# Designing an antibody Fv against a Bacillales LigA-domain protein

This site asks a binder to combine several kinds of chemistry. A target loop exposes backbone groups that need hydrogen-bond partners, the neighboring helices present hydrophobic side chains, and arginines place positive charge beside the surface to be covered. The target is an extradiol ring-cleavage dioxygenase LigAB LigA subunit domain-containing protein from Bacillales, possibly a single domain of it.

Target sequence: MNGYRINKFLFHLSQREEHQLLFLQGDANLFDDYDLEPEEREAILQCSVTRLHQEGVHPLLLMHLSLIHRMDIRELYRQGI

Starting Fv: VH: EVQLVESGGGLIQPGGSLRLSCVVSGFFIIIVDMSWIRQAPGKGLEWVSVIERFGTTYYADSVKGRFTISRDSSQNTLYLQMNSLRAEDTAVYYCARLDFPFPAWGQGTLVTVSS VL: DIQMTQSPSPLSASVGDRVTITCQASQDISDYLNWYQQKPGKAPKLLIHDATSLQAGVPSRFSGSGSGTDFTFTISSLQPEDIATYYCQQNYDYRLTFGGGTKVEIK

Everything said here about structure and binding comes from computational prediction, not measurement. Binder residues are labeled heavy or light and numbered sequentially along each chain, without an antibody numbering scheme. Each variant is built on and compared with the reference, the best design so far.

## Heavy CDR2 and CDR3 at the target's C-terminal end

In the starting design, heavy R53 hydrogen-bonds to the backbone of target H69 and M71, and heavy F54 rests against H69. Changing both, as heavy R53I + F54E, is predicted to be very damaging. The Fv no longer has a reliable placement. Losing a hydrogen-bond donor and replacing an aromatic ring with a charge are both plausible causes.

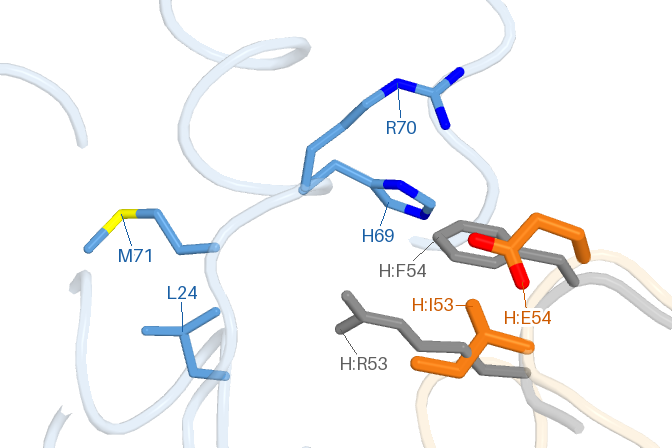
Heavy R53I + F54E beside target L24, H69, R70 and M71, with old side chains in gray, new ones in orange and target residues in blue. The close-ups each come from a single predicted structure, whose polar contacts are dashed; the discussion ignores those that don't recur across predictions.

Heavy P101I replaces a CDR3 proline that lies against target I73 and Y77. The variant underperforms badly in silico and yields no dependable complex. Since isoleucine is also hydrophobic, the difficulty may lie in loop shape or in fitting a branched side chain among the existing neighbors.

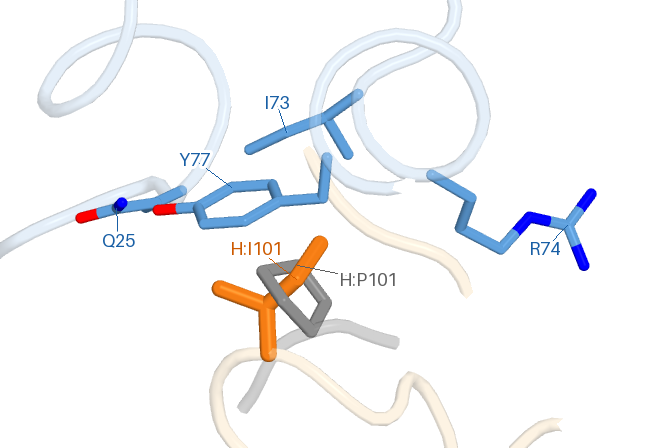
Heavy P101I near target Q25, I73, R74 and Y77.

Next along the loop, heavy F102 contacts target Q25 and Y77, and heavy F102Y adds a hydroxyl to its ring. This is expected to hurt greatly. The binding mode becomes uncertain, so the contacts cannot explain why so small an addition matters.

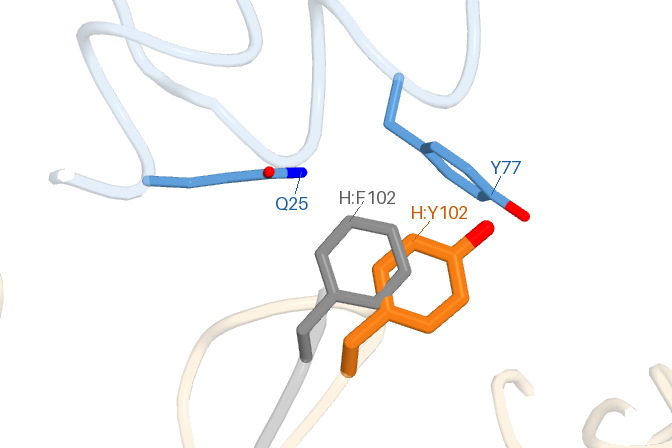
Heavy F102Y with target Q25 and Y77.

Heavy P101H + light D50Q alters both the proline on target I73 and Y77 and a light CDR2 aspartate that forms a salt bridge with target R78. The pair is predicted to impair binding severely, and no trustworthy arrangement emerges. Glutamine cannot supply the charge and histidine may reshape the loop, but their effects are not separated.

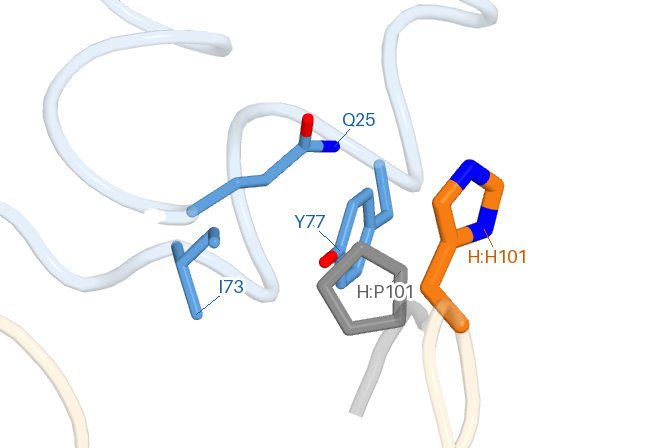
Heavy P101H alongside target Q25, I73 and Y77.

## Heavy CDR1 and the other loops around the site

In CDR1, heavy F28 makes a backbone-to-backbone hydrogen bond with target G26, while its ring sits among target A28, F31, R41 and L45. Heavy F28Y is predicted to improve binding and becomes the reference.

The tyrosine keeps the backbone bond and the packing on target A28, F31 and L45, and now leans on G26 and D27 in place of R41. Elsewhere, heavy R53 gains a hydrogen bond to the backbone of target R70, and heavy D99 pairs with target R74. Heavy F100 shifts from target R74 toward Q25, which heavy V32 releases. Tyrosine probably suits this patch because it covers the hydrophobic part while offering a hydroxyl to the polar rim.

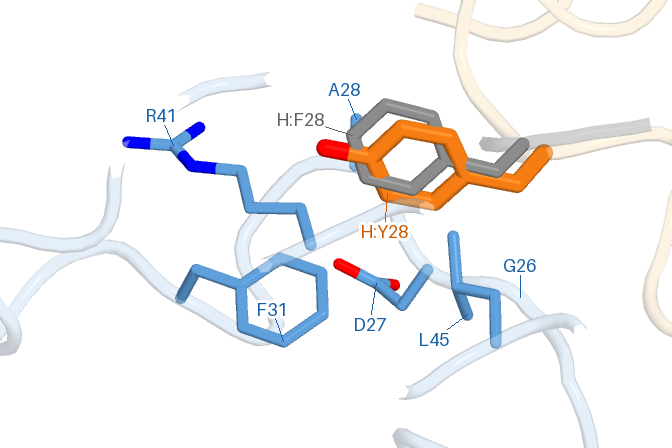
Heavy F28Y among target G26, D27, A28, F31, R41 and L45.

Heavy F54W + P101I enlarges the ring on target H69 and replaces the proline on target I73 and Y77. The combination is predicted to be very harmful. The tryptophan only grazes target H69 and R70, although the isoleucine reaches Q25, I73 and Y77. The links from heavy R53 to target R70 and from heavy D99 to target R74 disappear, suggesting that the added bulk displaces useful polar contacts.

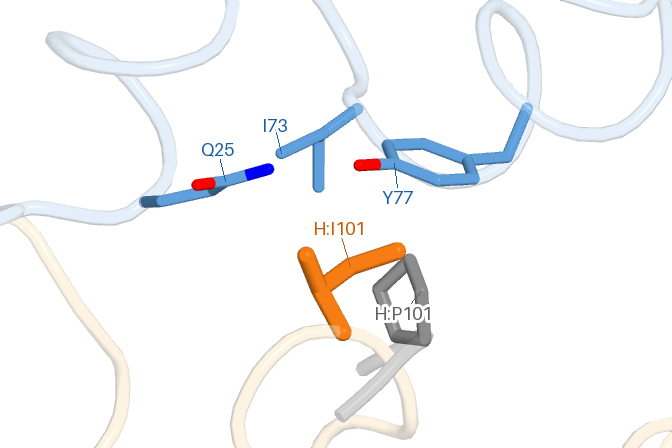
Heavy P101I next to target Q25, I73 and Y77.

Heavy Y28K puts a flexible cation where the ring covers target G26, D27, A28, F31 and L45. It underperforms the reference by a wide margin in silico, with no well-defined docking. Lysine presumably lacks the broad, flat surface that this patch favors.

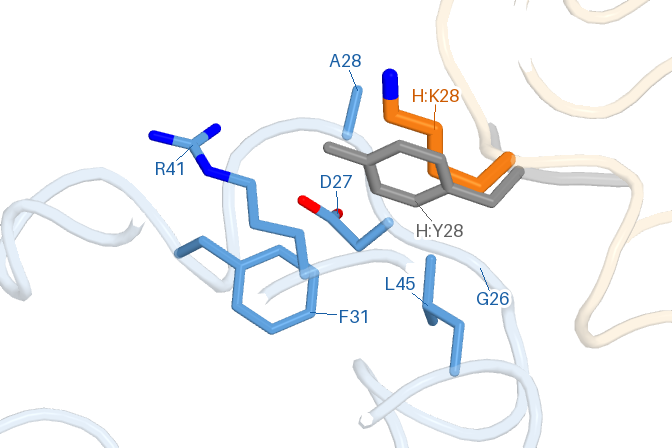
Heavy Y28K with target G26, D27, A28, F31, R41 and L45.

Heavy Y28D + R97M exchanges the same ring for an acid and removes a CDR3 arginine that only brushes target Q25 in the reference. Together they are expected to hurt severely. The complex cannot be modeled with confidence. A short carboxylate is probably a poor match for target F31 and L45, though the methionine may also contribute.

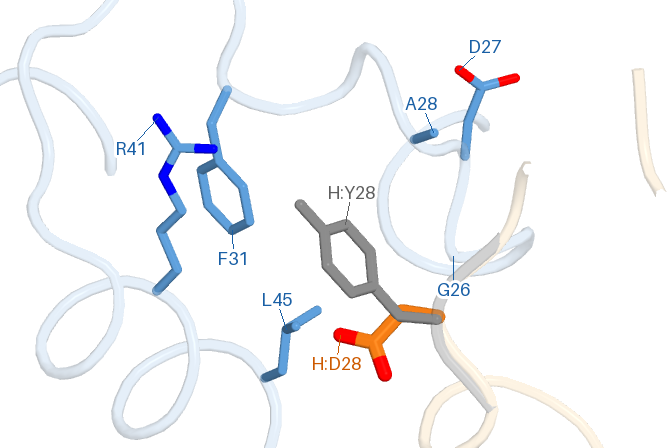
Heavy Y28D, overlaid on the earlier design's pose, near target G26, D27, A28, F31, R41 and L45.

Heavy R97F + light N91Q changes that arginine near target Q25 along with a light CDR3 asparagine whose backbone hydrogen-bonds to target R74. This variant is predicted to be highly damaging and has no settled position on the target. Neither old side chain makes much direct contact, so an effect on loop support is possible but unproven.

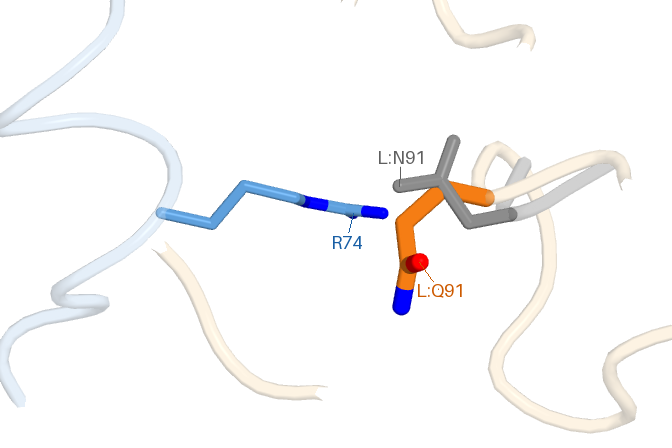
Light N91Q, overlaid on the earlier design's pose, beside target R74.

Heavy Y28L + P101W makes the residue on the target A28, F31 and L45 patch aliphatic and puts a large ring where proline meets target I73 and Y77. The changes are predicted to impair binding greatly, leaving no credible binding geometry. Reduced coverage in CDR1, crowding in CDR3 or both could be responsible.

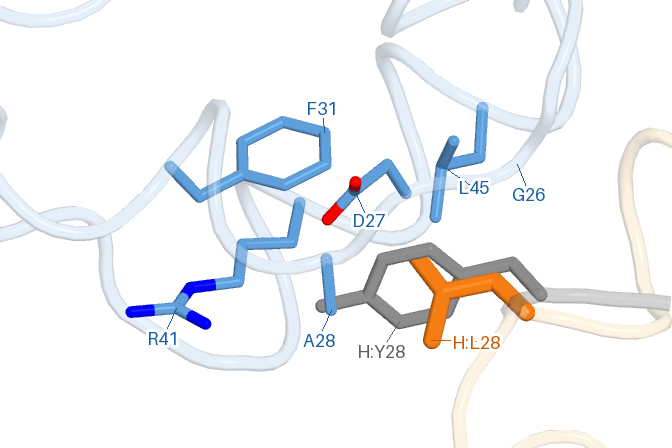
Heavy Y28L by target G26, D27, A28, F31, R41 and L45.

Heavy I30 touches target L45 and Q46, and light D50 forms its salt bridge with target R78. Heavy I30L + light D50E, which keeps the chemical class of each, underperforms in silico. The leucine retains its neighbors and adds target E42, and the glutamate retains the salt bridge. However, heavy R53 loses its bond to target R70, and light Y32 comes away from target R78. Small differences in shape may therefore disturb other contacts even when the local ones survive.

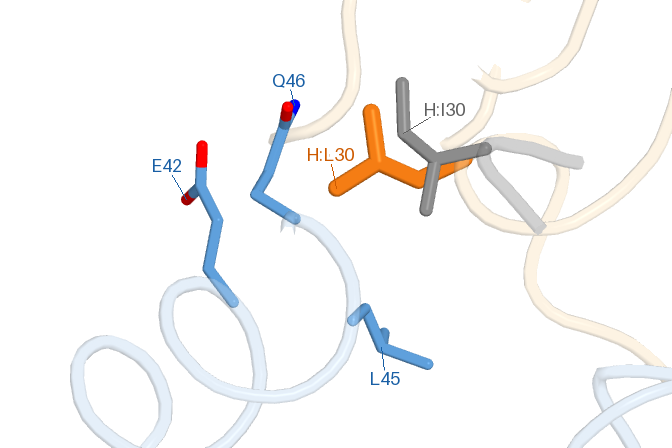
Heavy I30L with target E42, L45 and Q46.

## Heavy CDR3 and light CDR1 near target Q25, Y77 and R78

Heavy F100G + P101I removes a ring that lies on target Q25 and I73, together with the proline on I73 and Y77. The pair is predicted to be advantageous and joins heavy F28Y in the reference.

The glycine makes no persistent contact, while the isoleucine settles against target R74 and Y77. Heavy R97 regains a hydrogen bond to the backbone of target Q25 that the starting design has, and heavy D99 loses its salt bridge to target R74. Both earlier variants with this isoleucine keep heavy F100 and fare much worse, so the glycine may provide the room or backbone freedom it needs. The glycine is not tested alone.

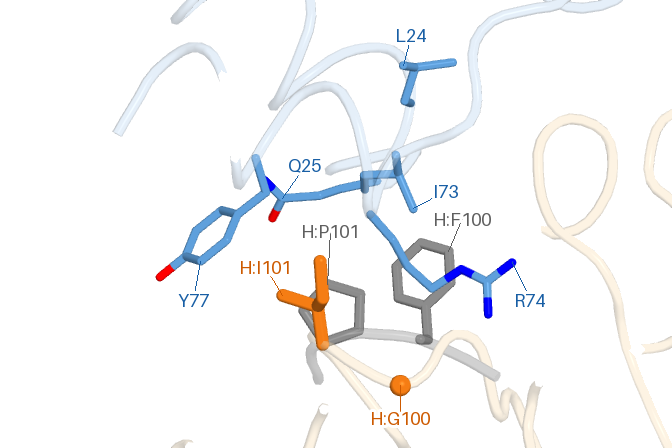
Heavy F100G + P101I near target L24, Q25, I73, R74 and Y77.

Heavy R97M + F102L replaces the arginine bonded to the target Q25 backbone and the ring that now spans target Q25, I73 and Y77. It is predicted to be strongly harmful. Both new side chains merely skim Q25. Heavy Y28 gains a hydrogen bond to target R41, but heavy F54 leaves target R70 and heavy S73 loses its bond to target E42. The likely cost is giving up a backbone bond and ring packing with little in return.

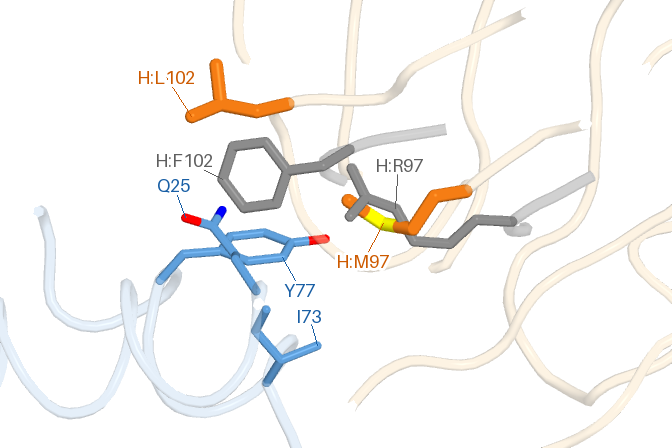
Heavy R97M + F102L beside target Q25, I73 and Y77.

Light D31N neutralizes a CDR1 aspartate that forms a salt bridge with target R78. The change is expected to hurt. The asparagine still hydrogen-bonds to R78, and light Y32 gains a hydrogen bond to it as well. Because the side chain hardly changes in size, the result suggests that the negative charge itself matters.

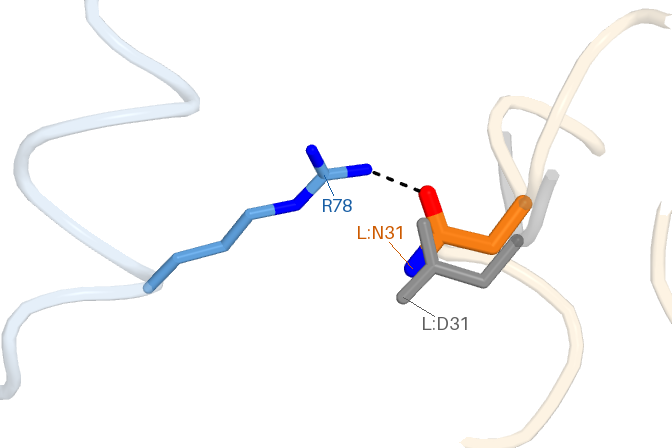
Light D31N and target R78.

## The hydrophobic patch and the surroundings of target Q25

Heavy Y28V places a small branched side chain where tyrosine covers target G26, D27, A28, F31 and L45. In silico it underperforms drastically, and the placement of the Fv is unresolved. Valine is probably too short to span the patch, so hydrophobic character alone seems insufficient.

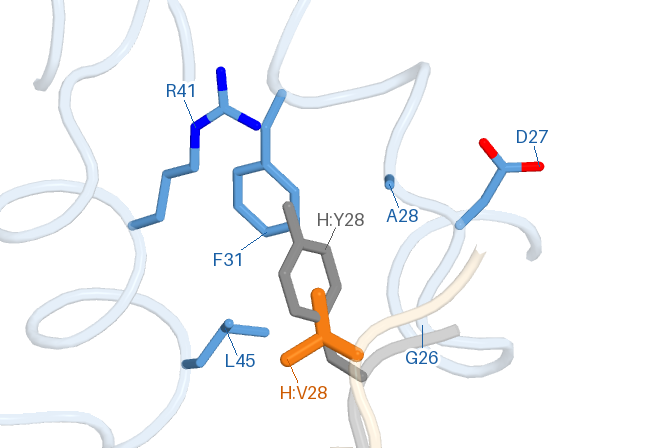
Heavy Y28V amid target G26, D27, A28, F31, R41 and L45.

Heavy I31V + V32T shortens an isoleucine touching target F23, L45 and H69 and makes the residue on target Q25 more polar. The pair is predicted to be tolerated, with no clear gain, and is not carried forward. The valine keeps only target L45, and the threonine stays on Q25. The lost packing apparently matters little, unless the two changes offset each other.

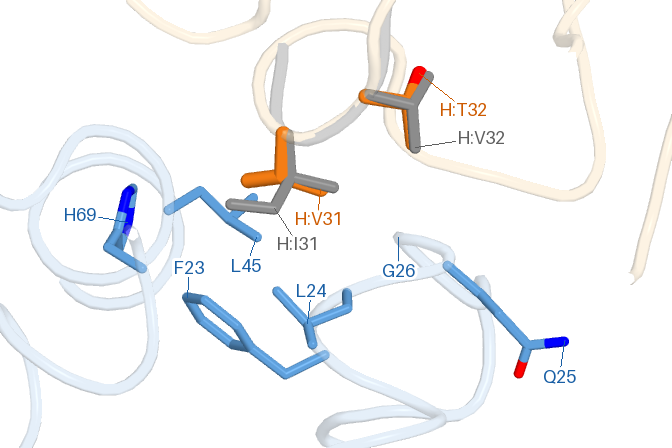
Heavy I31V + V32T with target F23, L24, Q25, G26, L45 and H69.

Heavy F102R + light S30Q replaces the ring on target Q25, I73 and Y77 and a light CDR1 serine with no lasting target contact. The variant is predicted to be helpful, and both changes enter the reference. The arginine makes only glancing contact with target L21, L22 and Q25, the glutamine finds no stable partner, and heavy S73 loses its bond to target E42. These contacts do not explain the gain, and neither change can be credited alone.

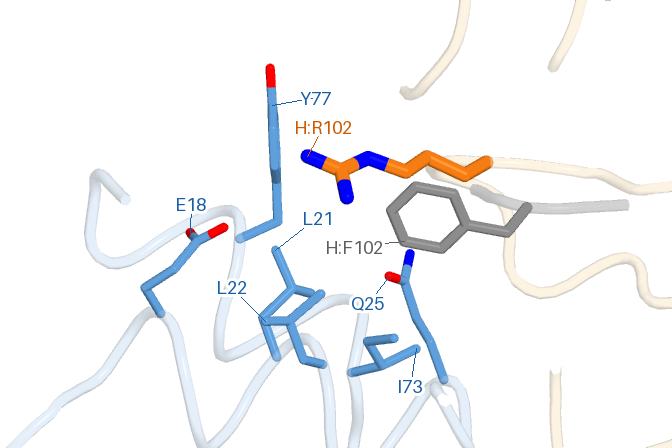
Heavy F102R near target E18, L21, L22, Q25, I73 and Y77.

In this reference, heavy Y28 lies on target A28, F31 and L45 and hydrogen-bonds to target R41, while heavy R102 sits loosely by target L21, L22 and Q25. Heavy Y28W + R102A is predicted to impair binding sharply. The tryptophan keeps the backbone bond to target G26 and covers the patch but makes no bond to R41, and the alanine scarcely reaches Q25. The missing hydrogen bond, the lost positive charge or both may account for the decline.

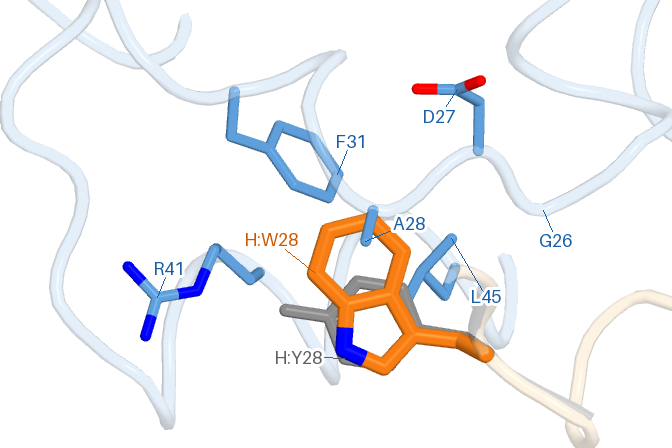
Heavy Y28W against target G26, D27, A28, F31, R41 and L45.

## The whole interface

The best design carries heavy F28Y + F100G + P101I + F102R + light S30Q. It far outperforms the starting design in silico, and its interface is predicted with confidence.

Final Fv: VH: EVQLVESGGGLIQPGGSLRLSCVVSGFYIIIVDMSWIRQAPGKGLEWVSVIERFGTTYYADSVKGRFTISRDSSQNTLYLQMNSLRAEDTAVYYCARLDGIRPAWGQGTLVTVSS VL: DIQMTQSPSPLSASVGDRVTITCQASQDIQDYLNWYQQKPGKAPKLLIHDATSLQAGVPSRFSGSGSGTDFTFTISSLQPEDIATYYCQQNYDYRLTFGGGTKVEIK

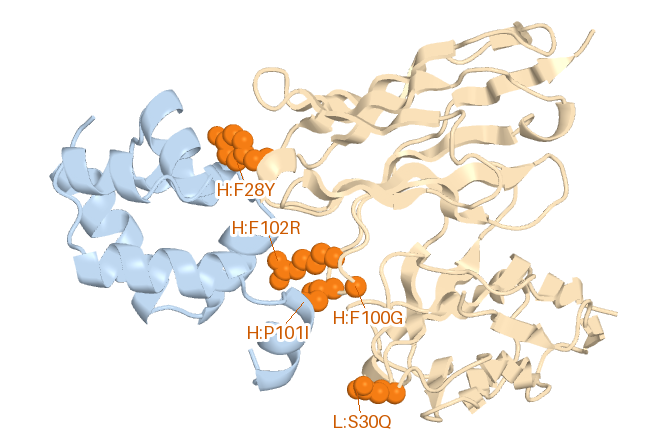
The final complex, with the target in pale blue, the binder in pale orange and side chains that differ from the start as orange spheres.

The predictions favor an aromatic side chain at heavy 28, preferably tyrosine, which covers target A28, F31 and L45 and can hydrogen-bond to R41. Lysine and valine there are each predicted to be very damaging, as are the paired changes that introduce aspartate, leucine or tryptophan. Around this anchor, the heavy CDR1 backbone pairs with target G26 and A28, and hydrophobic side chains at heavy 30 and 31 cover target L45.

At the target's C-terminal end, the favored design keeps heavy R53 for the backbone of target H69 to M71, with heavy F54 packed alongside. It also keeps aspartates at light 31 and 50 for target R78, with the evidence for charge clearest at light 31. Light Y32 and the backbone of light N91 hold target R74.

In heavy CDR3, the predictions favor R97 for the target Q25 backbone, and isoleucine at 101 against target Y77 when glycine precedes it. Arginine at heavy 102 is favored in the company of light S30Q, for unclear reasons. They argue against tyrosine at heavy 102, against larger side chains at heavy 101 while heavy F100 remains, and against giving up the ring at heavy 28 or the negative charge around target R78.